# Substitutions in a nanobody designed against McrC

The target was McrC, the 5-methylcytosine restriction system specificity protein of *Clostridioides difficile*, possibly just one domain of it.

Target sequence: MWDNSFRETYIQDKSKFLLKNEQTGKKNFNLRPDIVLYDLKNEYEIIIDTKWKAIEVDSNVFYRSSDIYQMYAYITAYENAKRCILLYPCIQKDKNYSSWKLSESFKGKFIEAKTVRLDDIKNTKNDLKKIIFNYKF

Starting nanobody, numbered sequentially along the chain: QVQLQESGGGLVQAGGSLRLSCAASGSISRFNALGWYRQAPGKQRELVAVITDDGTNYADSVKGRFTISRDNAKNTVYLQMDSLRPEDTAVYYCNAVRFGREIEPYWGQGTQVTVSS

Predicted starting complex, target first:
Amino acid sequence: MWDNSFRETYIQDKSKFLLKNEQTGKKNFNLRPDIVLYDLKNEYEIIIDTKWKAIEVDSNVFYRSSDIYQMYAYITAYENAKRCILLYPCIQKDKNYSSWKLSESFKGKFIEAKTVRLDDIKNTKNDLKKIIFNYKF
Amino acid sequence: QVQLQESGGGLVQAGGSLRLSCAASGSISRFNALGWYRQAPGKQRELVAVITDDGTNYADSVKGRFTISRDNAKNTVYLQMDSLRPEDTAVYYCNAVRFGREIEPYWGQGTQVTVSS
Repeated sequence: MWDNSFRETYIQDKSKFLLKNEQTGKKNFNLRPDIVLYDLKNEYEIIIDTKWKAIEVDSNVFYRSSDIYQMYAYITAYENAKRCILLYPCIQKDKNYSSWKLSESFKGKFIEAKTVRLDDIKNTKNDLKKIIFNYKF
Repeated sequence: QVQLQESGGGLVQAGGSLRLSCAASGSISRFNALGWYRQAPGKQRELVAVITDDGTNYADSVKGRFTISRDNAKNTVYLQMDSLRPEDTAVYYCNAVRFGREIEPYWGQGTQVTVSS
């Protein structure tokens, strides 16, 4: 199931996170997220999954229901995970986001859907840092 | 408040088939996702199958053997289980989720499936 490729890898800001998983190719609804980060300061996991396809903009939402449900399956299966972040390519100039909190036995957990700019590596890195490090906390 | 009730579980020999049903007390068309989980003794609950407006998806362990479907007119979700194996033995739970202000999950009580060798 797991390809036993969990490796500790330090992100540029080592005081905050450990990378615990290698990115893998996505298969239909496998319980193997692309990236798992361990927040060293707060001792919880952040699950990150990426979608490579652009989302058609003909509705009020920028995400697919199947993708959100996949995140739900991840966040409920990982006891110590507090955030599950779904990343889409940014198609329009403005960034989009949605956030859902979980209730009952999963209180304090969140699913987040956000877009990341892919027009320039500098923008991509800045967007990822802002998303992952959550400077507004 | 929507209630979910599973039925169709039981004892079956390896290689056999079962069809699980999940009857909802209200409209299932309002849910963003409908699915089946299973939990074997001493193990974590695992996702088996899901159906959304995007289509269907399955755990690798059941792909090609199990089929999820829905009948909105009957407010019922089904799991057709073919080529059953002893490792499919578990309590099967129906799950429905609405993406409102929060993630709004609804769970059934479960139905036992036992596959004998």

Every structure and binding outcome described here was predicted by computer, and none was measured.

## CDR3 beside target Y72

Round 1 made the substitution P105D in CDR3, where the proline only grazed Y72 on a target helix. The variant far outperformed the starting design in silico and became the current lead. D105 hydrogen-bonded to Y72 and packed against it and target F106, while binder N95 gained its own hydrogen bond to Y72. Unlike proline, aspartate can accept a bond from a tyrosine hydroxyl, which probably helped anchor the loop.

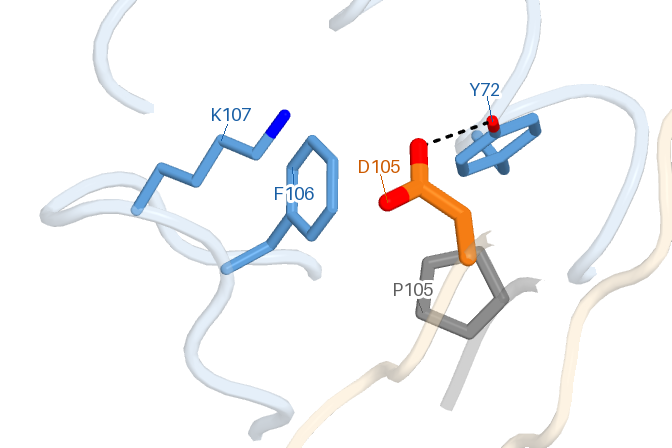
P105D near target Y72, F106 and K107, with the old side chain in gray, the new one in orange and target residues in blue. Dashes in these pictures mark polar contacts in a single prediction; the discussion ignores those that don't recur across predictions.

Round 2 tried I103L. In the current lead, this CDR3 isoleucine lay against target Y72, E104, F106 and I111 and made a backbone hydrogen bond with target S105. The substitution was predicted to diminish binding and was dropped. Leucine kept Y72 but otherwise touched target W100 and L102, pairing its backbone with target K101. Isoleucine's branched beta carbon may suit an extended backbone better, but the shifted contacts alone did not explain the loss, since the starting isoleucine had also paired with K101.

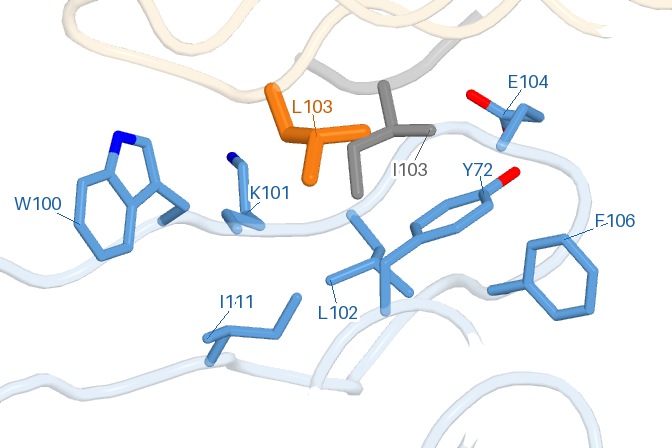
I103L among target Y72, W100, K101, L102, E104, F106 and I111.

## The surface facing target Y69

In round 3, V50F replaced a CDR2 valine that packed against F29 in a target loop and Y69 in the helix. The variant was predicted to bind better and took over as the current lead. F50 kept both contacts and also reached target S66. In the framework, binder Y37 and L47 now touched target A73, and Q44 hydrogen-bonded to the backbone of target A77. Binder N57 lost target F29, and I103 lost target I111. The broad ring likely filled the space beside the two target aromatics more completely than valine had.

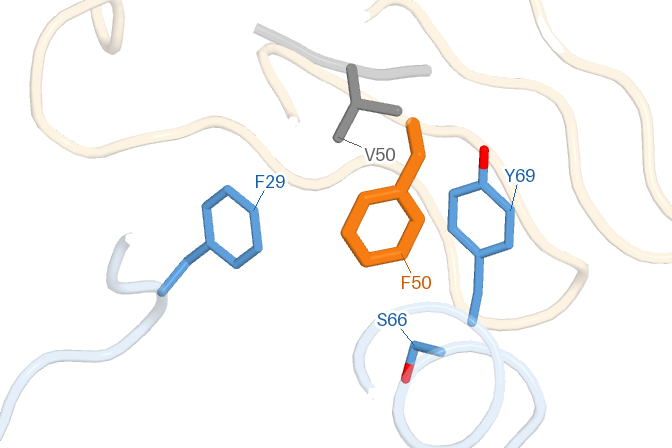
V50F with target F29, S66 and Y69.

Round 4 tested N95R at the base of CDR3, where the asparagine hydrogen-bonded to both Y69 and Y72 of the target. It underperformed badly in silico, and no reliable binding arrangement emerged. Arginine has plenty of hydrogen-bond donors, but it was probably too long to use them where the short amide had fitted.

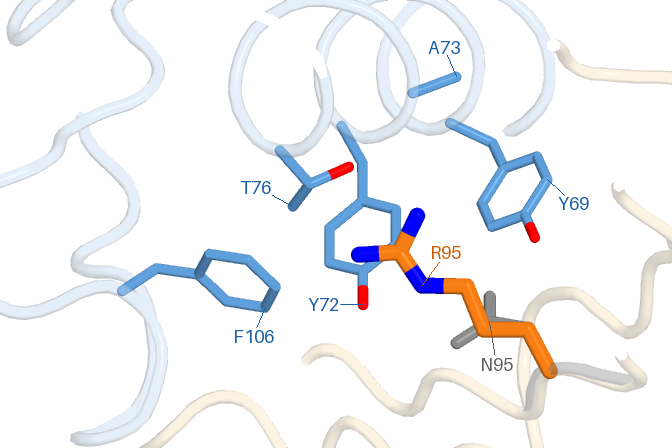
N95R laid onto the earlier design's pose, with target Y69, Y72, A73, T76 and F106.

G35L, in round 5, altered a CDR1 glycine that had only marginal contact with target Y69. Predicted binding fell sharply, and the nanobody could not be placed with confidence. A glycine with few contacts may be leaving room for something else, here plausibly the ring of Y69.

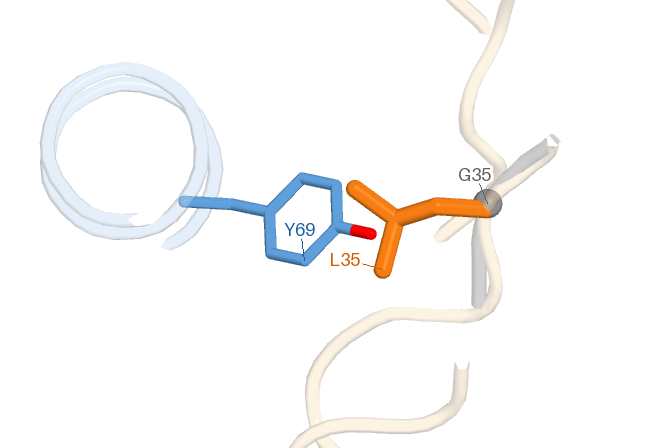
G35L laid onto the earlier design's pose, beside target Y69.

Round 6 returned to the asparagine bridging target Y69 and Y72, with N95Y. This variant was predicted to bind much worse and gave no trustworthy complex. Tyrosine offers a hydroxyl, but at the far end of a rigid ring that likely could not fit between these partners.

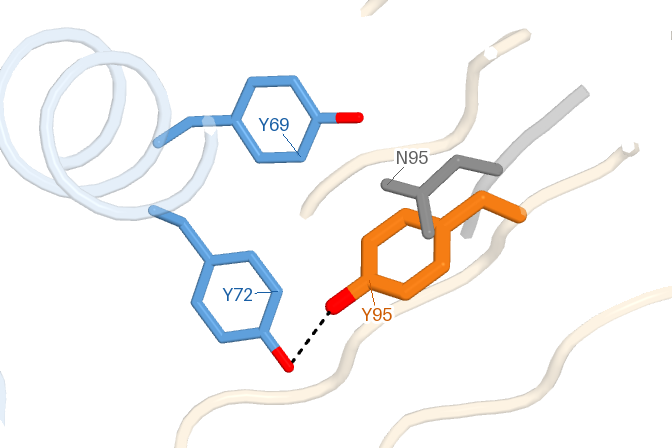
N95Y with target Y69 and Y72.

## CDR3 along the target helix

Round 7 introduced D105F. In the current lead, the aspartate rested against target Y72 and hydrogen-bonded to it and to target S103. The substitution was predicted to diminish binding greatly, leaving no dependable model of the complex. Phenylalanine could make neither side-chain bond, and its bulk may have added crowding.

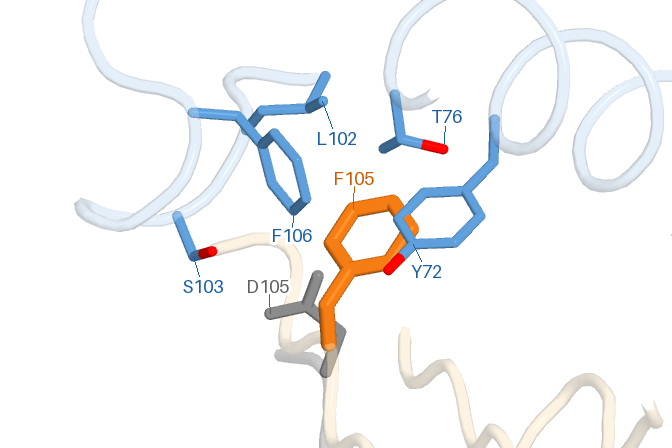
D105F laid onto the earlier design's pose, with target Y72, T76, L102, S103 and F106.

In round 8, F99Y added a hydroxyl to a CDR3 ring that packed against target S65, I68 and Y69. The variant fell far behind the current lead in silico, with no credible placement on the target. The ring may have sat too snugly to accept another atom, or the hydroxyl may have been buried without a partner.

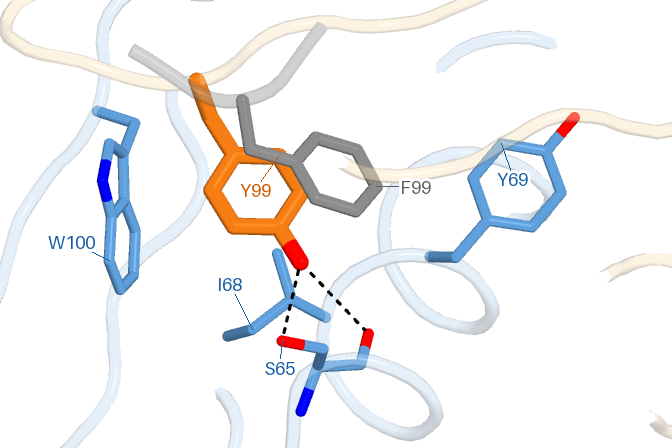
F99Y near target S65, I68, Y69 and W100.

Round 9 tried D105P, exchanging the aspartate bonded to target Y72 and S103 for the original proline, now alongside binder F50. It was predicted to bind worse, so D105 stayed. Proline still packed on Y72, but both hydrogen bonds vanished, as did the one from binder N95 to Y72. New contacts from binder N57 to target F29 and from D60 to target N28 did not compensate. Together with rounds 1 and 7, this suggested that position 105 contributed mainly through hydrogen bonding.

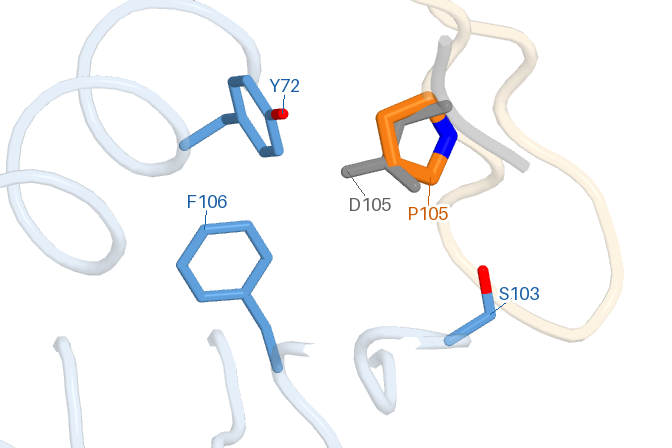
D105P with target Y72, S103 and F106.

## Binder positions 95 and 35

Round 10 examined N95L, swapping the amide that bonded to target Y69 and Y72 for a nonpolar group of similar size. The predicted loss of binding was large, and no convincing complex formed. Leucine showed that a roughly matching size was not enough. Taken with arginine and tyrosine, it implied that this site needed a side chain both short and polar.

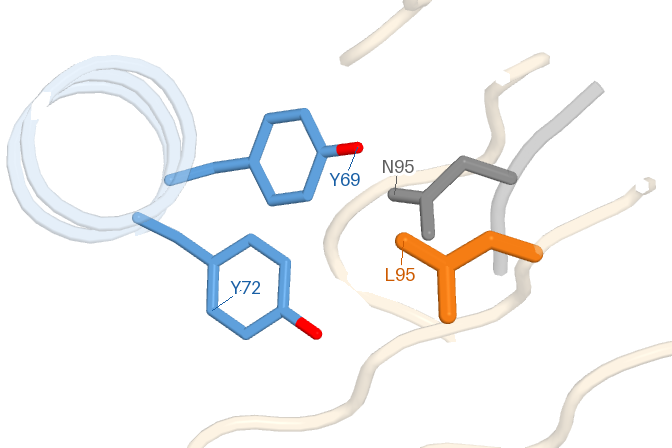
N95L with target Y69 and Y72.

Round 11 placed G35Q at the glycine that lightly brushed target Y69. The variant underperformed the current lead by a wide margin in silico. The nanobody shifted on the target, and Q35 made only glancing contact with Y69 and Y72. Binder Y37 lost both its hydrogen bond and its packing with Y69, and Q44 lost its bond to target A77. The added side chain seemed to push the framework out of position.

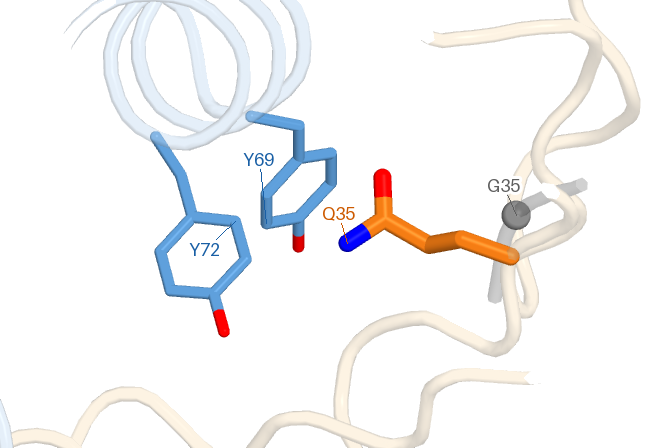
G35Q near target Y69 and Y72.

With G35E, round 12 put a negative charge at the same glycine beside target Y69. Binding was predicted to be far weaker, and the position of the nanobody was uncertain. Burying a carboxylate is costly, but nonpolar and neutral polar side chains had also fared badly here, so lack of space was the likeliest shared cause.

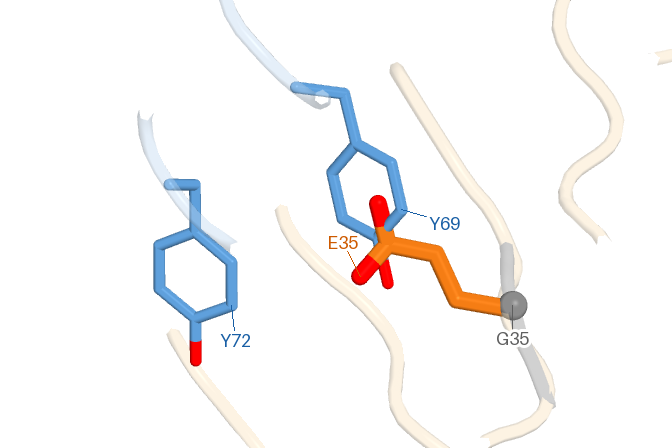
G35E laid onto the earlier design's pose, near target Y69 and Y72.

## The CDR2 and CDR3 loops

Round 13 made Y58F in CDR2, at a tyrosine that only skimmed target F29. Predicted binding was essentially unchanged, and the current lead was retained. Phenylalanine made the same faint contact, suggesting that the hydroxyl did little for the interface.

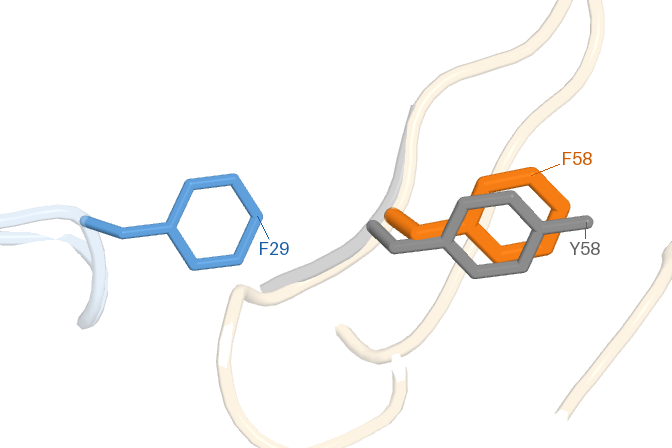
Y58F beside target F29.

In round 14, D54Y replaced a CDR2 aspartate that hydrogen-bonded to the backbone of target S65 and S66, as well as bonding to and packing against the S66 side chain. The variant was predicted to bind far worse, and its docking could not be trusted. A small carboxylate is well suited to the exposed backbone NH groups at the start of a helix. Tyrosine probably could not reproduce that compact set of bonds.

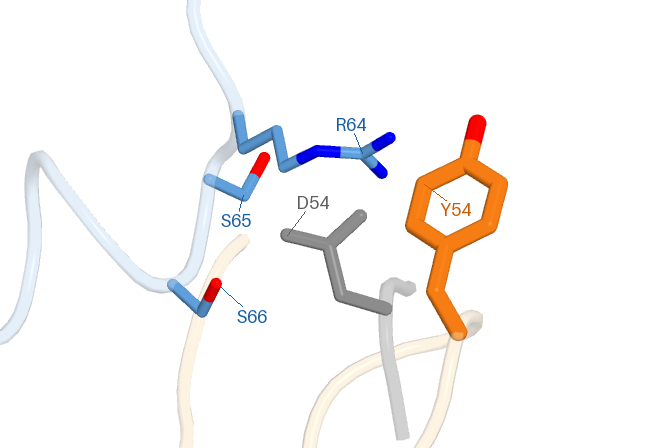
D54Y laid onto the earlier design's pose, with target R64, S65 and S66.

Round 15 tested R101K in CDR3, where the binder's arginine made a backbone-to-backbone hydrogen bond with the target's K101. The two designs performed about equally in silico, and the arginine was kept. The bond persisted, and binder D54 gained a contact with target R64. Lysine preserved both the backbone and the positive charge, which likely explained the tolerance.

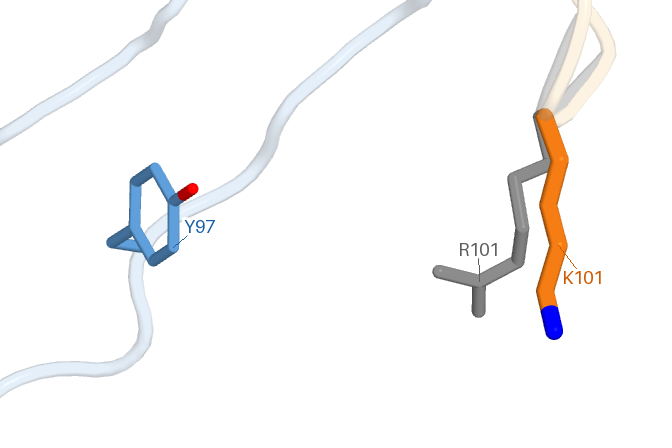
R101K with target Y97.

G100L followed in round 16, at a CDR3 glycine in slight contact with target W100. It made no appreciable difference to predicted binding and was not carried forward. Leucine was just as loosely associated with W100, while binder E102 picked up a contact with target S103. Unlike G35, this glycine apparently had open space beside it but little for a side chain to grip.

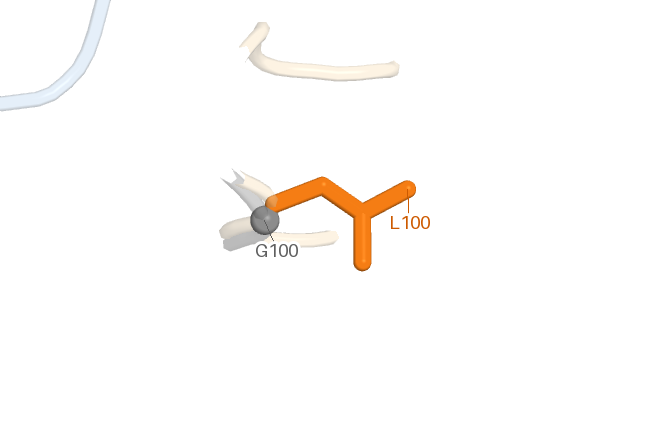
G100L, with no target residue close enough to be drawn.

Round 17 applied F50I to the CDR2 ring that lay against target F29, S66 and Y69. A large drop in binding was predicted, so F50 remained. Isoleucine kept F29 and Y69 but lost S66, and binder N57 regained target F29, much as with the original valine. Both branched residues seemed to fill this space less well than a flat ring, though the contacts did not account for the size of the drop.

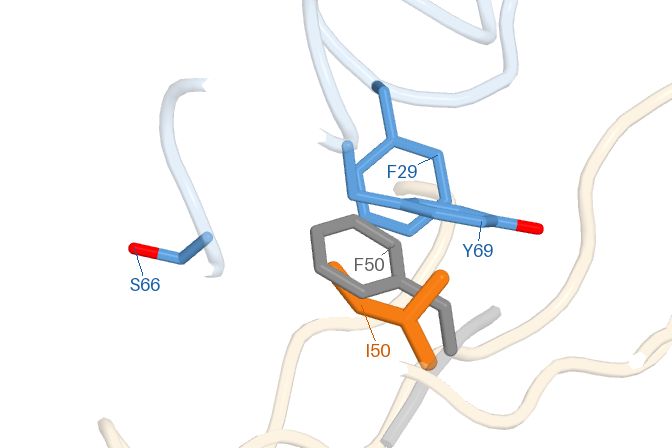
F50I with target F29, S66 and Y69.

## The complete interface

The best design was V50F+P105D, the current lead since round 3. It far outperformed the starting nanobody in silico, although its interface was predicted with only moderate confidence.

Final nanobody: QVQLQESGGGLVQAGGSLRLSCAASGSISRFNALGWYRQAPGKQRELVAFITDDGTNYADSVKGRFTISRDNAKNTVYLQMDSLRPEDTAVYYCNAVRFGREIEDYWGQGTQVTVSS

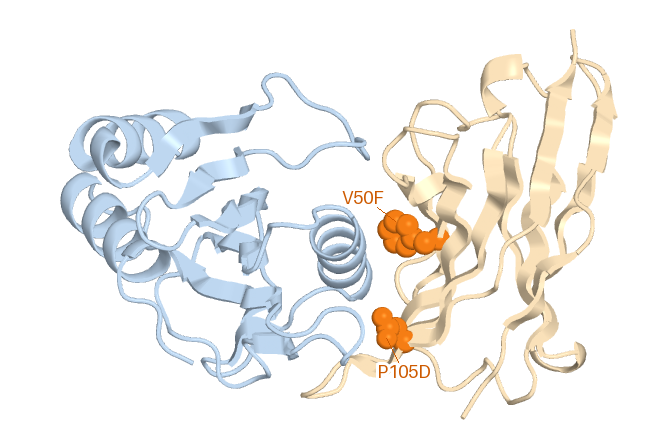
The whole final complex, with the target in pale blue, the binder in pale orange and the side chains that differ from the start as orange spheres.

The predictions favored a binder that enclosed the target's Y69 and Y72. Short polar side chains suited binder positions 95 and 105, with asparagine bonding to both tyrosines and aspartate to Y72 and S103. Framework Y37 and W107 added hydrogen bonds to Y69 and Y72, respectively, though neither was varied. Binder D54 held the start of the helix at target S65 and S66. For packing, the models preferred phenylalanine at binder positions 50 and 99, and isoleucine over leucine at 103, where the backbone paired with a target strand.

The predictions argued against adding a side chain at binder G35, a hydroxyl at F99 or a smaller branched residue at F50, and against long, bulky or nonpolar replacements at the hydrogen-bonding positions. Binder positions 58, 100 and 101 each tolerated the one substitution tried, with no predicted gain.